# Redesigning a minibinder for the nitrite reductase (NADH) small subunit

The target is the nitrite reductase (NADH) small subunit.

Target sequence: MAPETLAPDTTGLEVRLRLTDDWFTACDLGALLPGRGVAALLPDGGQVALFRDRDGGLYAIDNRDPFTGAAVLSRGLTGTHQGRPFVASPLLKQRFDLTTGECLDDAAMRVETYRVQAVRAVPAVNAVNPA

Starting binder sequence: RRYYEVSYYVLAASNGDTYYASTLEELKKLAKKHGIKIPSKYTDDEDLEDGVFEIGEIIYYIGLMPIFRRER

A model of the two together, with the target as the first chain:
């Protein structure tokens, strides 16, 4: 198979998180390179870590490493273990399942996860009413 | 623009201490003020791509962290 290195078409797509009452737009989808997490600041002052994988999967978890208290998970290394996508904290290397938030290395620990999707941006003058 | 990116230099410790600065120079000064000697090999952003080091039993992460924020 010839390598098909197609640049993903992320033009006009935004990453949105489901918060308690509404969707929150965090960043452009193009800002999420596969395997390189970014952080986004929530309205309450918390931080979310955002990840995209090579297959277009999107994940959002709390950025706070619960073992240390440091908000660094967005800078962790990503991988897959037995079909489970994870991020390993850069500090103590505990791995958190990106889908469920569960720690793969300590069943008593987890991080919050968020529903996340990529959607086309709506021009400001035609903002869509939230559902 | 509804949101924008700000990057911070971060030094995070396994004991929970975390330091943020807008430049690597400022981060180094802040770390020194708290008794942490960042290894001399970290001189620019390229050096931060593998920024993990140990001093005693404490593990440190040093990196450039992009954070997206919404305009008010």
């Amino acid at each position: 198979m010839a390598p098909e290195t197609l640049a993903p078409d992320t033009t006009g797509l935004e990453v949105r998180l489901r918060l308690t009452d509404d969707w929150f737009t965090a960043c452009d989808l193009g800002a999420l390179l596969p395997g390189r997490g970014v952080a986004a600041l929530l309205p309450d002052g918390g931080q979310v870590a955002l990840f995209r994988d090579r297959d277009g999967g999107l994940y959002a978890i709390d950025n706070r490493d619960p073992f240390t208290g440091a908000a660094v998970l967005s800078r962790g290394l990503t991988g897959t273990h037995q079909g489970r996508p994870f991020v390993a904290s850069p500090l103590l290397k505990q791995r958190f399942d990106l889908t469920t938030g569960e720690c793969l290395d300590d069943a008593a620990m987890r991080v919050e996860t968020y529903r996340v999707q990529a959607v086309r941006a709506v021009p400001a003058v035609n903002a869509v009413n939230p559902a | 623009r509804r949101y924008y990116e700000v990057s911070y230099y971060v030094l995070a410790a396994s004991n929970g201490d975390t330091y943020y600065a807008s430049t690597l120079e400022e981060l180094k000064k802040l770390a020194k003020k708290h008794g942490i000697k960042i290894p001399s090999k970290y001189t620019d952003d390229e050096d931060l791509e593998d920024g993990v080091f140990e001093i005693g039993e404490i593990i440190y992460y040093i990196g450039l962290m992009p954070i997206f924020r919404r305009e008010r």

All structures here are computed models, and every effect on binding is predicted from them rather than measured.

## Round 1: A12S

A12S, in the binder's first strand, gives a much lower predicted affinity than the starting design. The alanine lies at the edge of contact with target A70, V72 and L91, and the serine grazes target T68, A70 and L91. A hydroxyl may be costly in these largely nonpolar surroundings, though such faint contacts hardly explain the size of the loss.

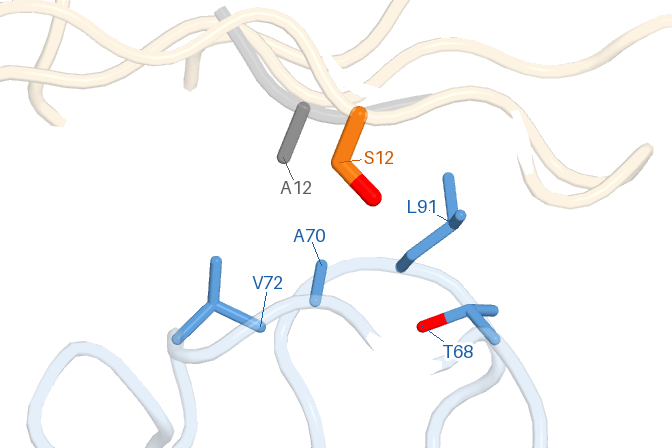
A12S near target T68, A70, V72 and L91, with the old side chain in gray, the new one in orange and target residues in blue. Throughout, dashed lines are the polar contacts of just the one model drawn; the description keeps to bonds found in a majority of the models.

## Round 2: T18V, S22N and Y61T

With the loop changes T18V and S22N, plus Y61T in the fourth strand, the design is predicted to bind worse. Binder V18 rests more firmly against target A70, while position 22 has no lasting contact either way. Binder Y61 lies against target R75, P90 and L91; threonine keeps L91 and hydrogen bonds to R75 but loses P90. This round alone cannot apportion the loss.

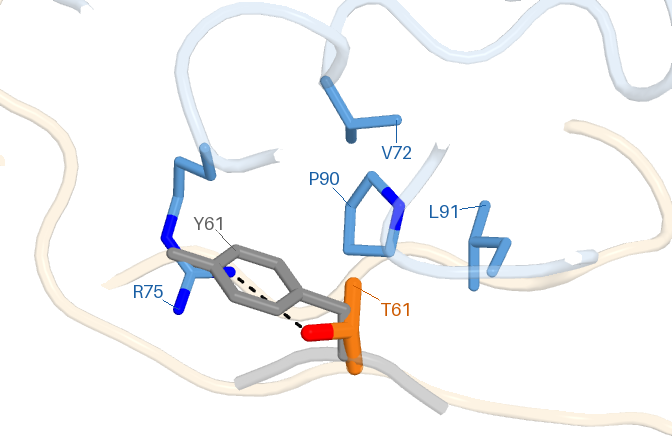
Y61T with target V72, R75, P90 and L91.

## Round 3: Y61T

Predicted affinity is also lower with Y61T alone. Here the threonine touches target R75, P90 and L91 and hydrogen bonds to R75, as does the backbone of binder I62. However, binder M65 loses target V72, as it also does in round 2. The added hydrogen bonds apparently cannot replace a broad ring and the packing around it.

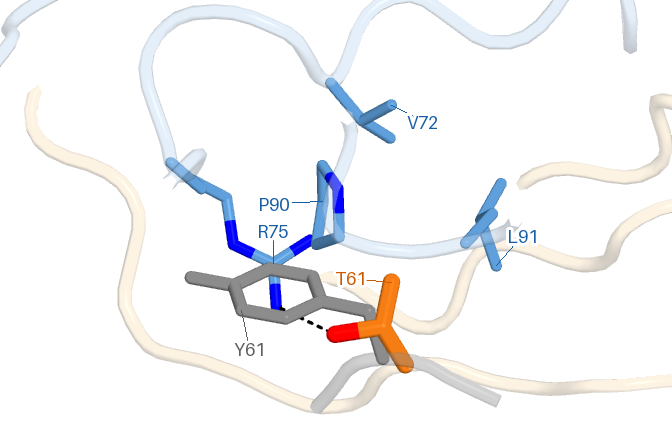
Y61T beside target V72, R75, P90 and L91.

## Round 4: Y3H, A13V and S14R

Combining Y3H and A13V in the first strand with S14R in a loop makes predicted affinity much lower. Binder Y3 lies along target T25, C27 and D28 and hydrogen bonds to D28. The smaller histidine still bonds to D28 but no longer reaches T25. Binder V13 only skims the target, and R14 adds target T68 to the serine's contact with L92. Lost aromatic surface or added bulk could be responsible, but the changes are not separated.

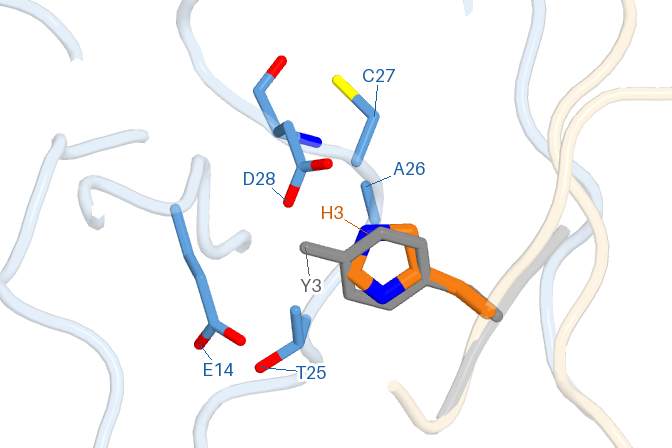
Y3H with target E14, T25, A26, C27 and D28.

## Round 5: F68I

F68I, in the fourth strand, is predicted to bind much worse. Binder F68 sets its ring among target C27, A31, V38 and A40, while its backbone hydrogen bonds to those of target A39 and L41. Isoleucine keeps these bonds but loses A31 and A40. The hydrogen bonds from binder Y3 to target D28 and binder P66 to target A39 also disappear. A shorter, branched side chain probably underfills the site and unsettles its neighbors.

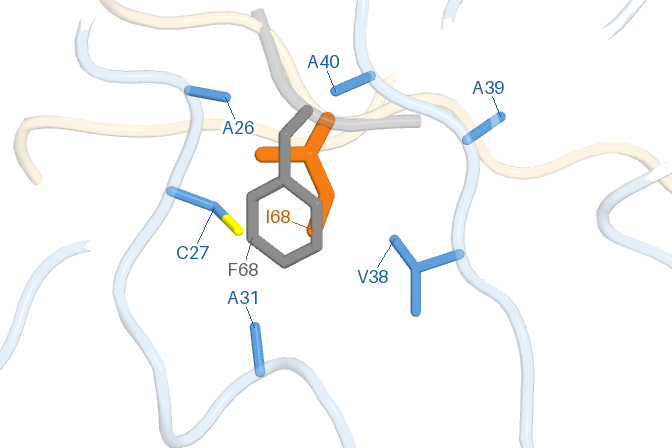
F68I among target C27, A31, V38, A39 and A40.

## Round 6: A12D

Predicted affinity is much lower with A12D in the first strand. The alanine sits close to target A70, V72 and L91, but the variant cannot be placed reliably on the target, so its contacts are unknown. Together with A12S, this suggests that the position tolerates polar groups poorly, perhaps because they shed water without finding a partner.

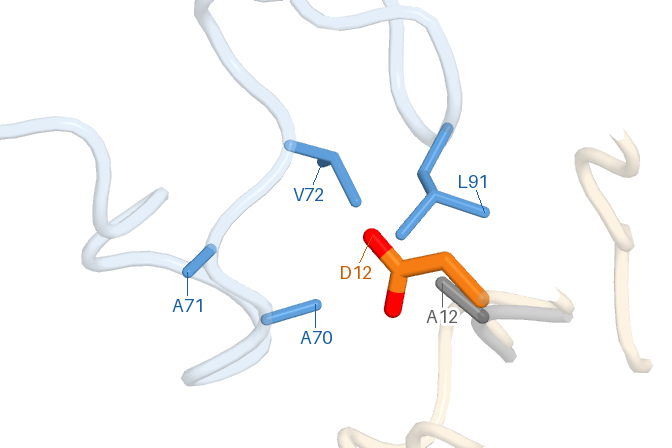
A12D laid onto the earlier design's pose, near target A70, A71, V72 and L91.

## Round 7: S14Q, Y60F and F68Y

The loop change S14Q, with Y60F and F68Y in the fourth strand, leaves predicted affinity about the same. Binder position 14 still meets target L92, and position 60 still brushes target L91. Unlike isoleucine, tyrosine at 68 preserves the phenylalanine's contacts, consistent with a site that suits an aromatic ring. The starting design remains the running best.

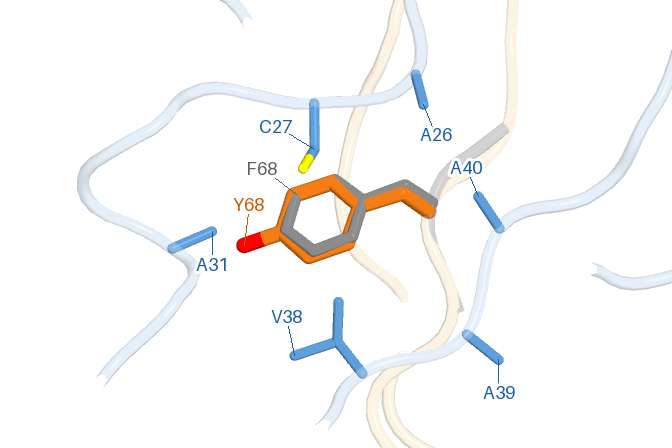
F68Y among target C27, A31, V38, A39 and A40.

## Round 8: L64K

The fourth-strand variant L64K is predicted to bind worse. Leucine and lysine both make only glancing contact with target R75. A positive charge near that arginine may be unfavorable, yet binder D50 gains a salt bridge to it, so the contacts offer no clear explanation.

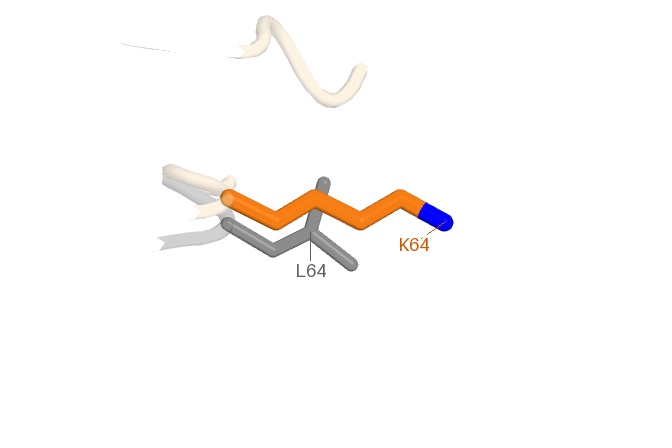
L64K, with no target residue close enough to draw.

## Round 9: Y61E

Y61E makes predicted affinity much lower. The glutamate forms a salt bridge with target R75 and keeps P90, but gives up the tyrosine's contact with L91. Binder M65 also loses target V72, and binder I67 loses target A39. Pairing opposite charges seems a poor trade here for nonpolar packing.

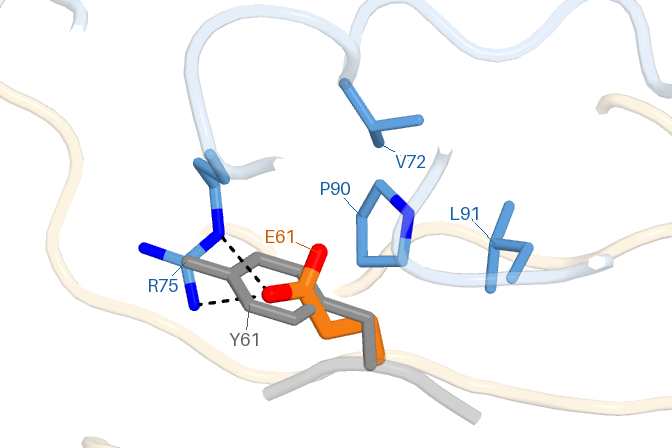
Y61E with target V72, R75, P90 and L91.

## Round 10: S14I

With the loop change S14I, predicted affinity is lower. Serine touches target L92, whereas isoleucine reaches both L91 and L92, and binder E49 gains a salt bridge with target R36. These gains do not explain the result: a larger hydrophobic contact need not improve a prediction.

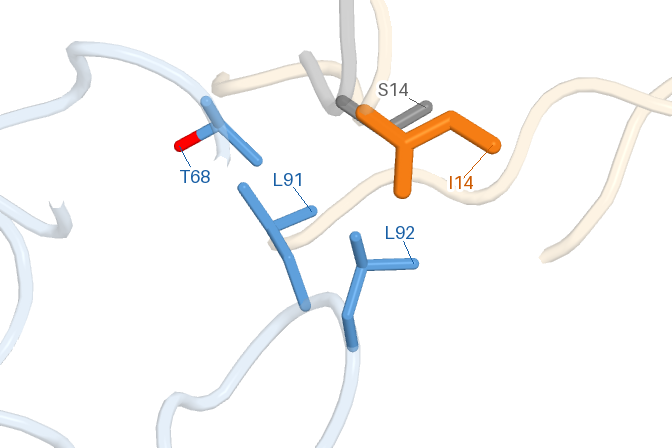
S14I beside target T68, L91 and L92.

## Round 11: Y20F, Y61V and R70Q

The design carrying Y20F in the second strand and Y61V and R70Q in the fourth is predicted to bind much worse. Binder position 20 loses its faint contacts with target Q47 and A71. Valine at 61 keeps target P90 and L91 but not R75, and binder M65 again leaves target V72. Binder Q70 adds a hydrogen bond to the backbone of target T25. Earlier rounds make Y61V a plausible cause, though it is not isolated here.

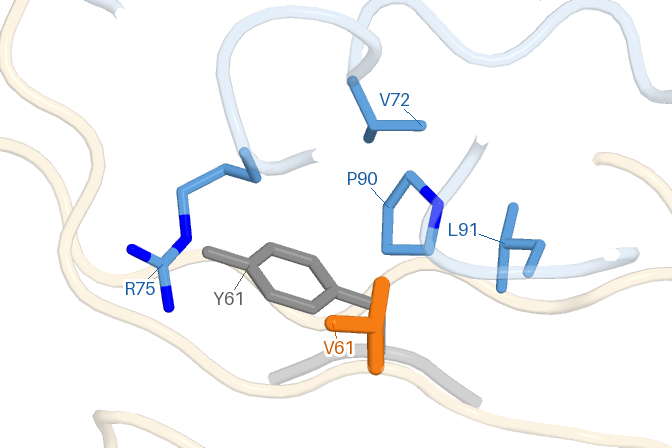
Y61V with target V72, R75, P90 and L91.

## Round 12: M65N

Predicted affinity is much lower after M65N in the fourth strand. Methionine spans target V72 and R75, while the shorter, polar asparagine retains only R75. Binder Y61 picks up V72, evidently without compensating. The site probably prefers a long, flexible, nonpolar side chain. No change has yet been carried forward.

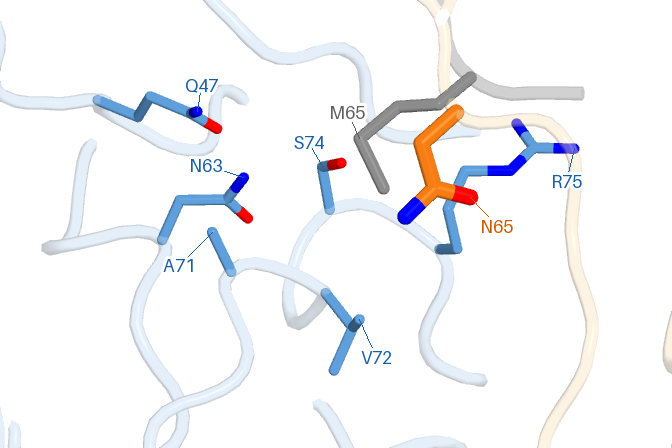
M65N among target Q47, N63, A71, V72, S74 and R75.

## Round 13: R70Q

On its own, R70Q is predicted to bind better. At this fourth-strand position, arginine and glutamine both lie against target F24, but the glutamine also hydrogen bonds to the backbone of target T25. The benefit plausibly comes from adding a polar bond without sacrificing packing, and removing a positive charge may contribute. This design becomes the running best, a reminder that a losing combination such as round 11 can conceal a useful change.

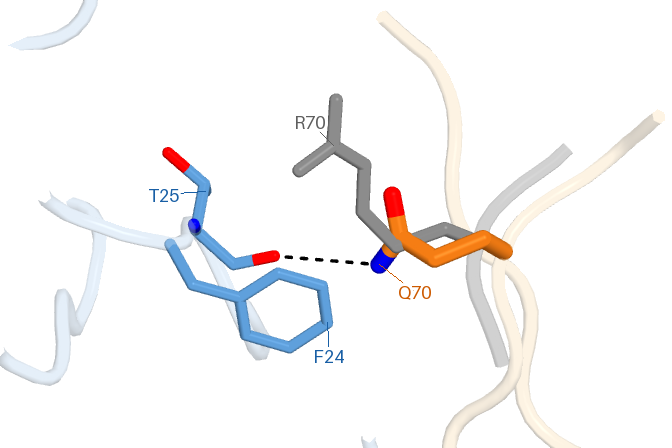
R70Q beside target F24 and T25.

## Round 14: I59L

Adding I59L to the fourth strand of the R70Q design lowers predicted affinity. In the running best, the isoleucine only grazes target L91 and L92, while leucine settles against L91. The closer contact does not account for the loss. One possibility is that isoleucine, which branches next to the backbone, better supports a strand.

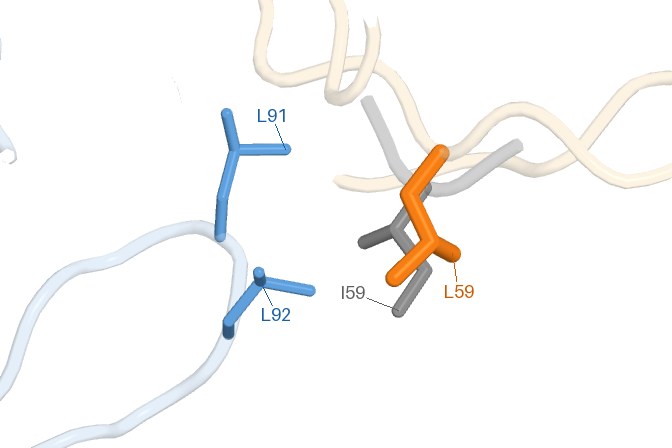
I59L beside target L91 and L92.

## Round 15: G56D

G56D leaves predicted affinity essentially unchanged. Neither glycine nor aspartate at this binder loop position keeps contact with the target, which probably explains why the new charge matters so little. The running best still carries only R70Q.

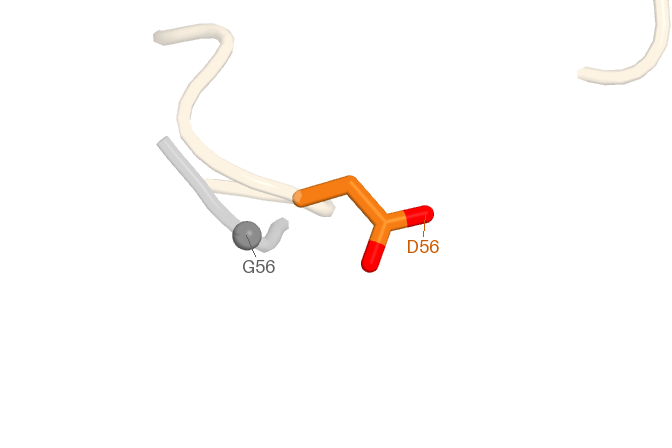
G56D, with no target residue near enough to show.

## Round 16: S14E, N15K and E71K

Predicted affinity is higher with the binder loop changes S14E, N15K and E71K. In the running best, S14 merely skims target T68, L91 and L92, whereas glutamate rests against L92. Binder position 15 loses a faint contact with target T68, and position 71 has no lasting contact before or after. Firmer packing or redistributed charge could help, but no single change can be credited. All three join R70Q in the running best.

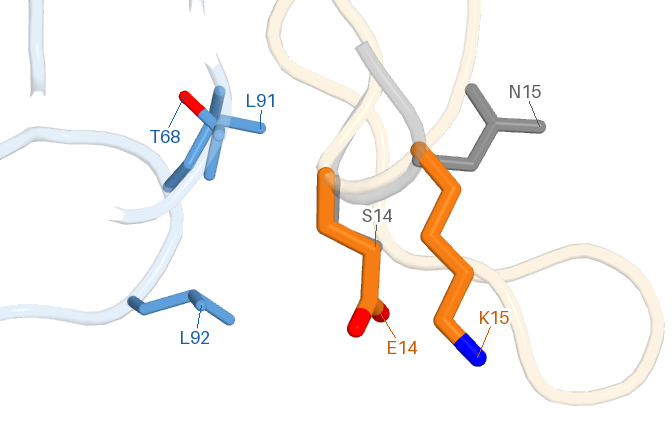
S14E and N15K near target T68, L91 and L92.

## Round 17: Y61T

Applied to the new running best, Y61T is predicted to bind worse. The tyrosine here covers target V72, R75, P90 and L91; threonine hydrogen bonds to R75 but gives up V72 and P90. Binder M65 loses target V72, binder P66 loses target R75, and a backbone hydrogen bond to that arginine shifts from binder L64 to I62. The ring again seems to support its neighbors' packing, and Y61 stays.

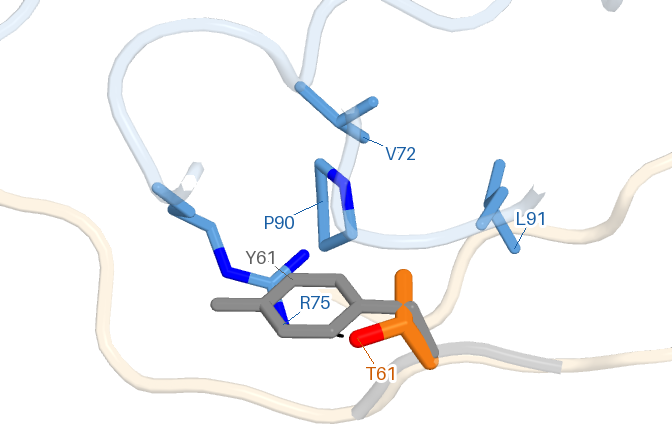
Y61T among target V72, R75, P90 and L91.

## The final design

The overall best is the round 16 design, which carries S14E, N15K, R70Q and E71K. It is predicted to bind better than the starting design, and its interface is modeled with confidence.

Final binder sequence: RRYYEVSYYVLAAEKGDTYYASTLEELKKLAKKHGIKIPSKYTDDEDLEDGVFEIGEIIYYIGLMPIFRQKR

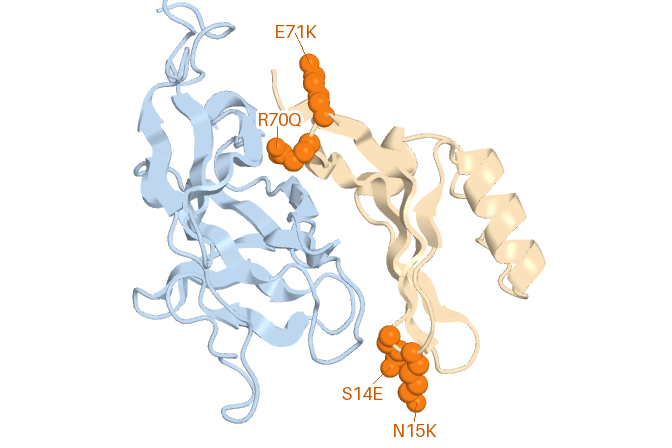
The whole final complex, with the target in pale blue, the binder in pale orange and side chains that differ from the start as orange spheres.

## What this target wants from a binder

The predictions favor an interface built on the binder's fourth strand, with the backbones of P66 and F68 hydrogen bonding to target A39 and, for F68, L41. Three side chains on this strand stand out. Position 68 appears to need an aromatic ring, phenylalanine or probably tyrosine, against target C27, A31, V38 and A40. Position 65 favors methionine over asparagine for reaching target V72 and R75. Position 61 favors tyrosine across target V72, R75, P90 and L91: every design that replaces it has lower predicted affinity and loses the contact between binder M65 and target V72.

Around this core, the predictions favor glutamine at 70, touching target F24 and bonding to the backbone of T25. Binder Y3 is worth retaining along target T25 to D28, although its replacement is never tested alone. Binder E14, beside target L92, is favored in company with K15 and K71.

The changes to avoid are polar residues at binder position 12, lysine at 64, isoleucine at 14 and leucine at 59. Above all, the predictions argue against trading the large side chains at 61, 65 and 68 for smaller ones, even where that buys a hydrogen bond or salt bridge to target R75.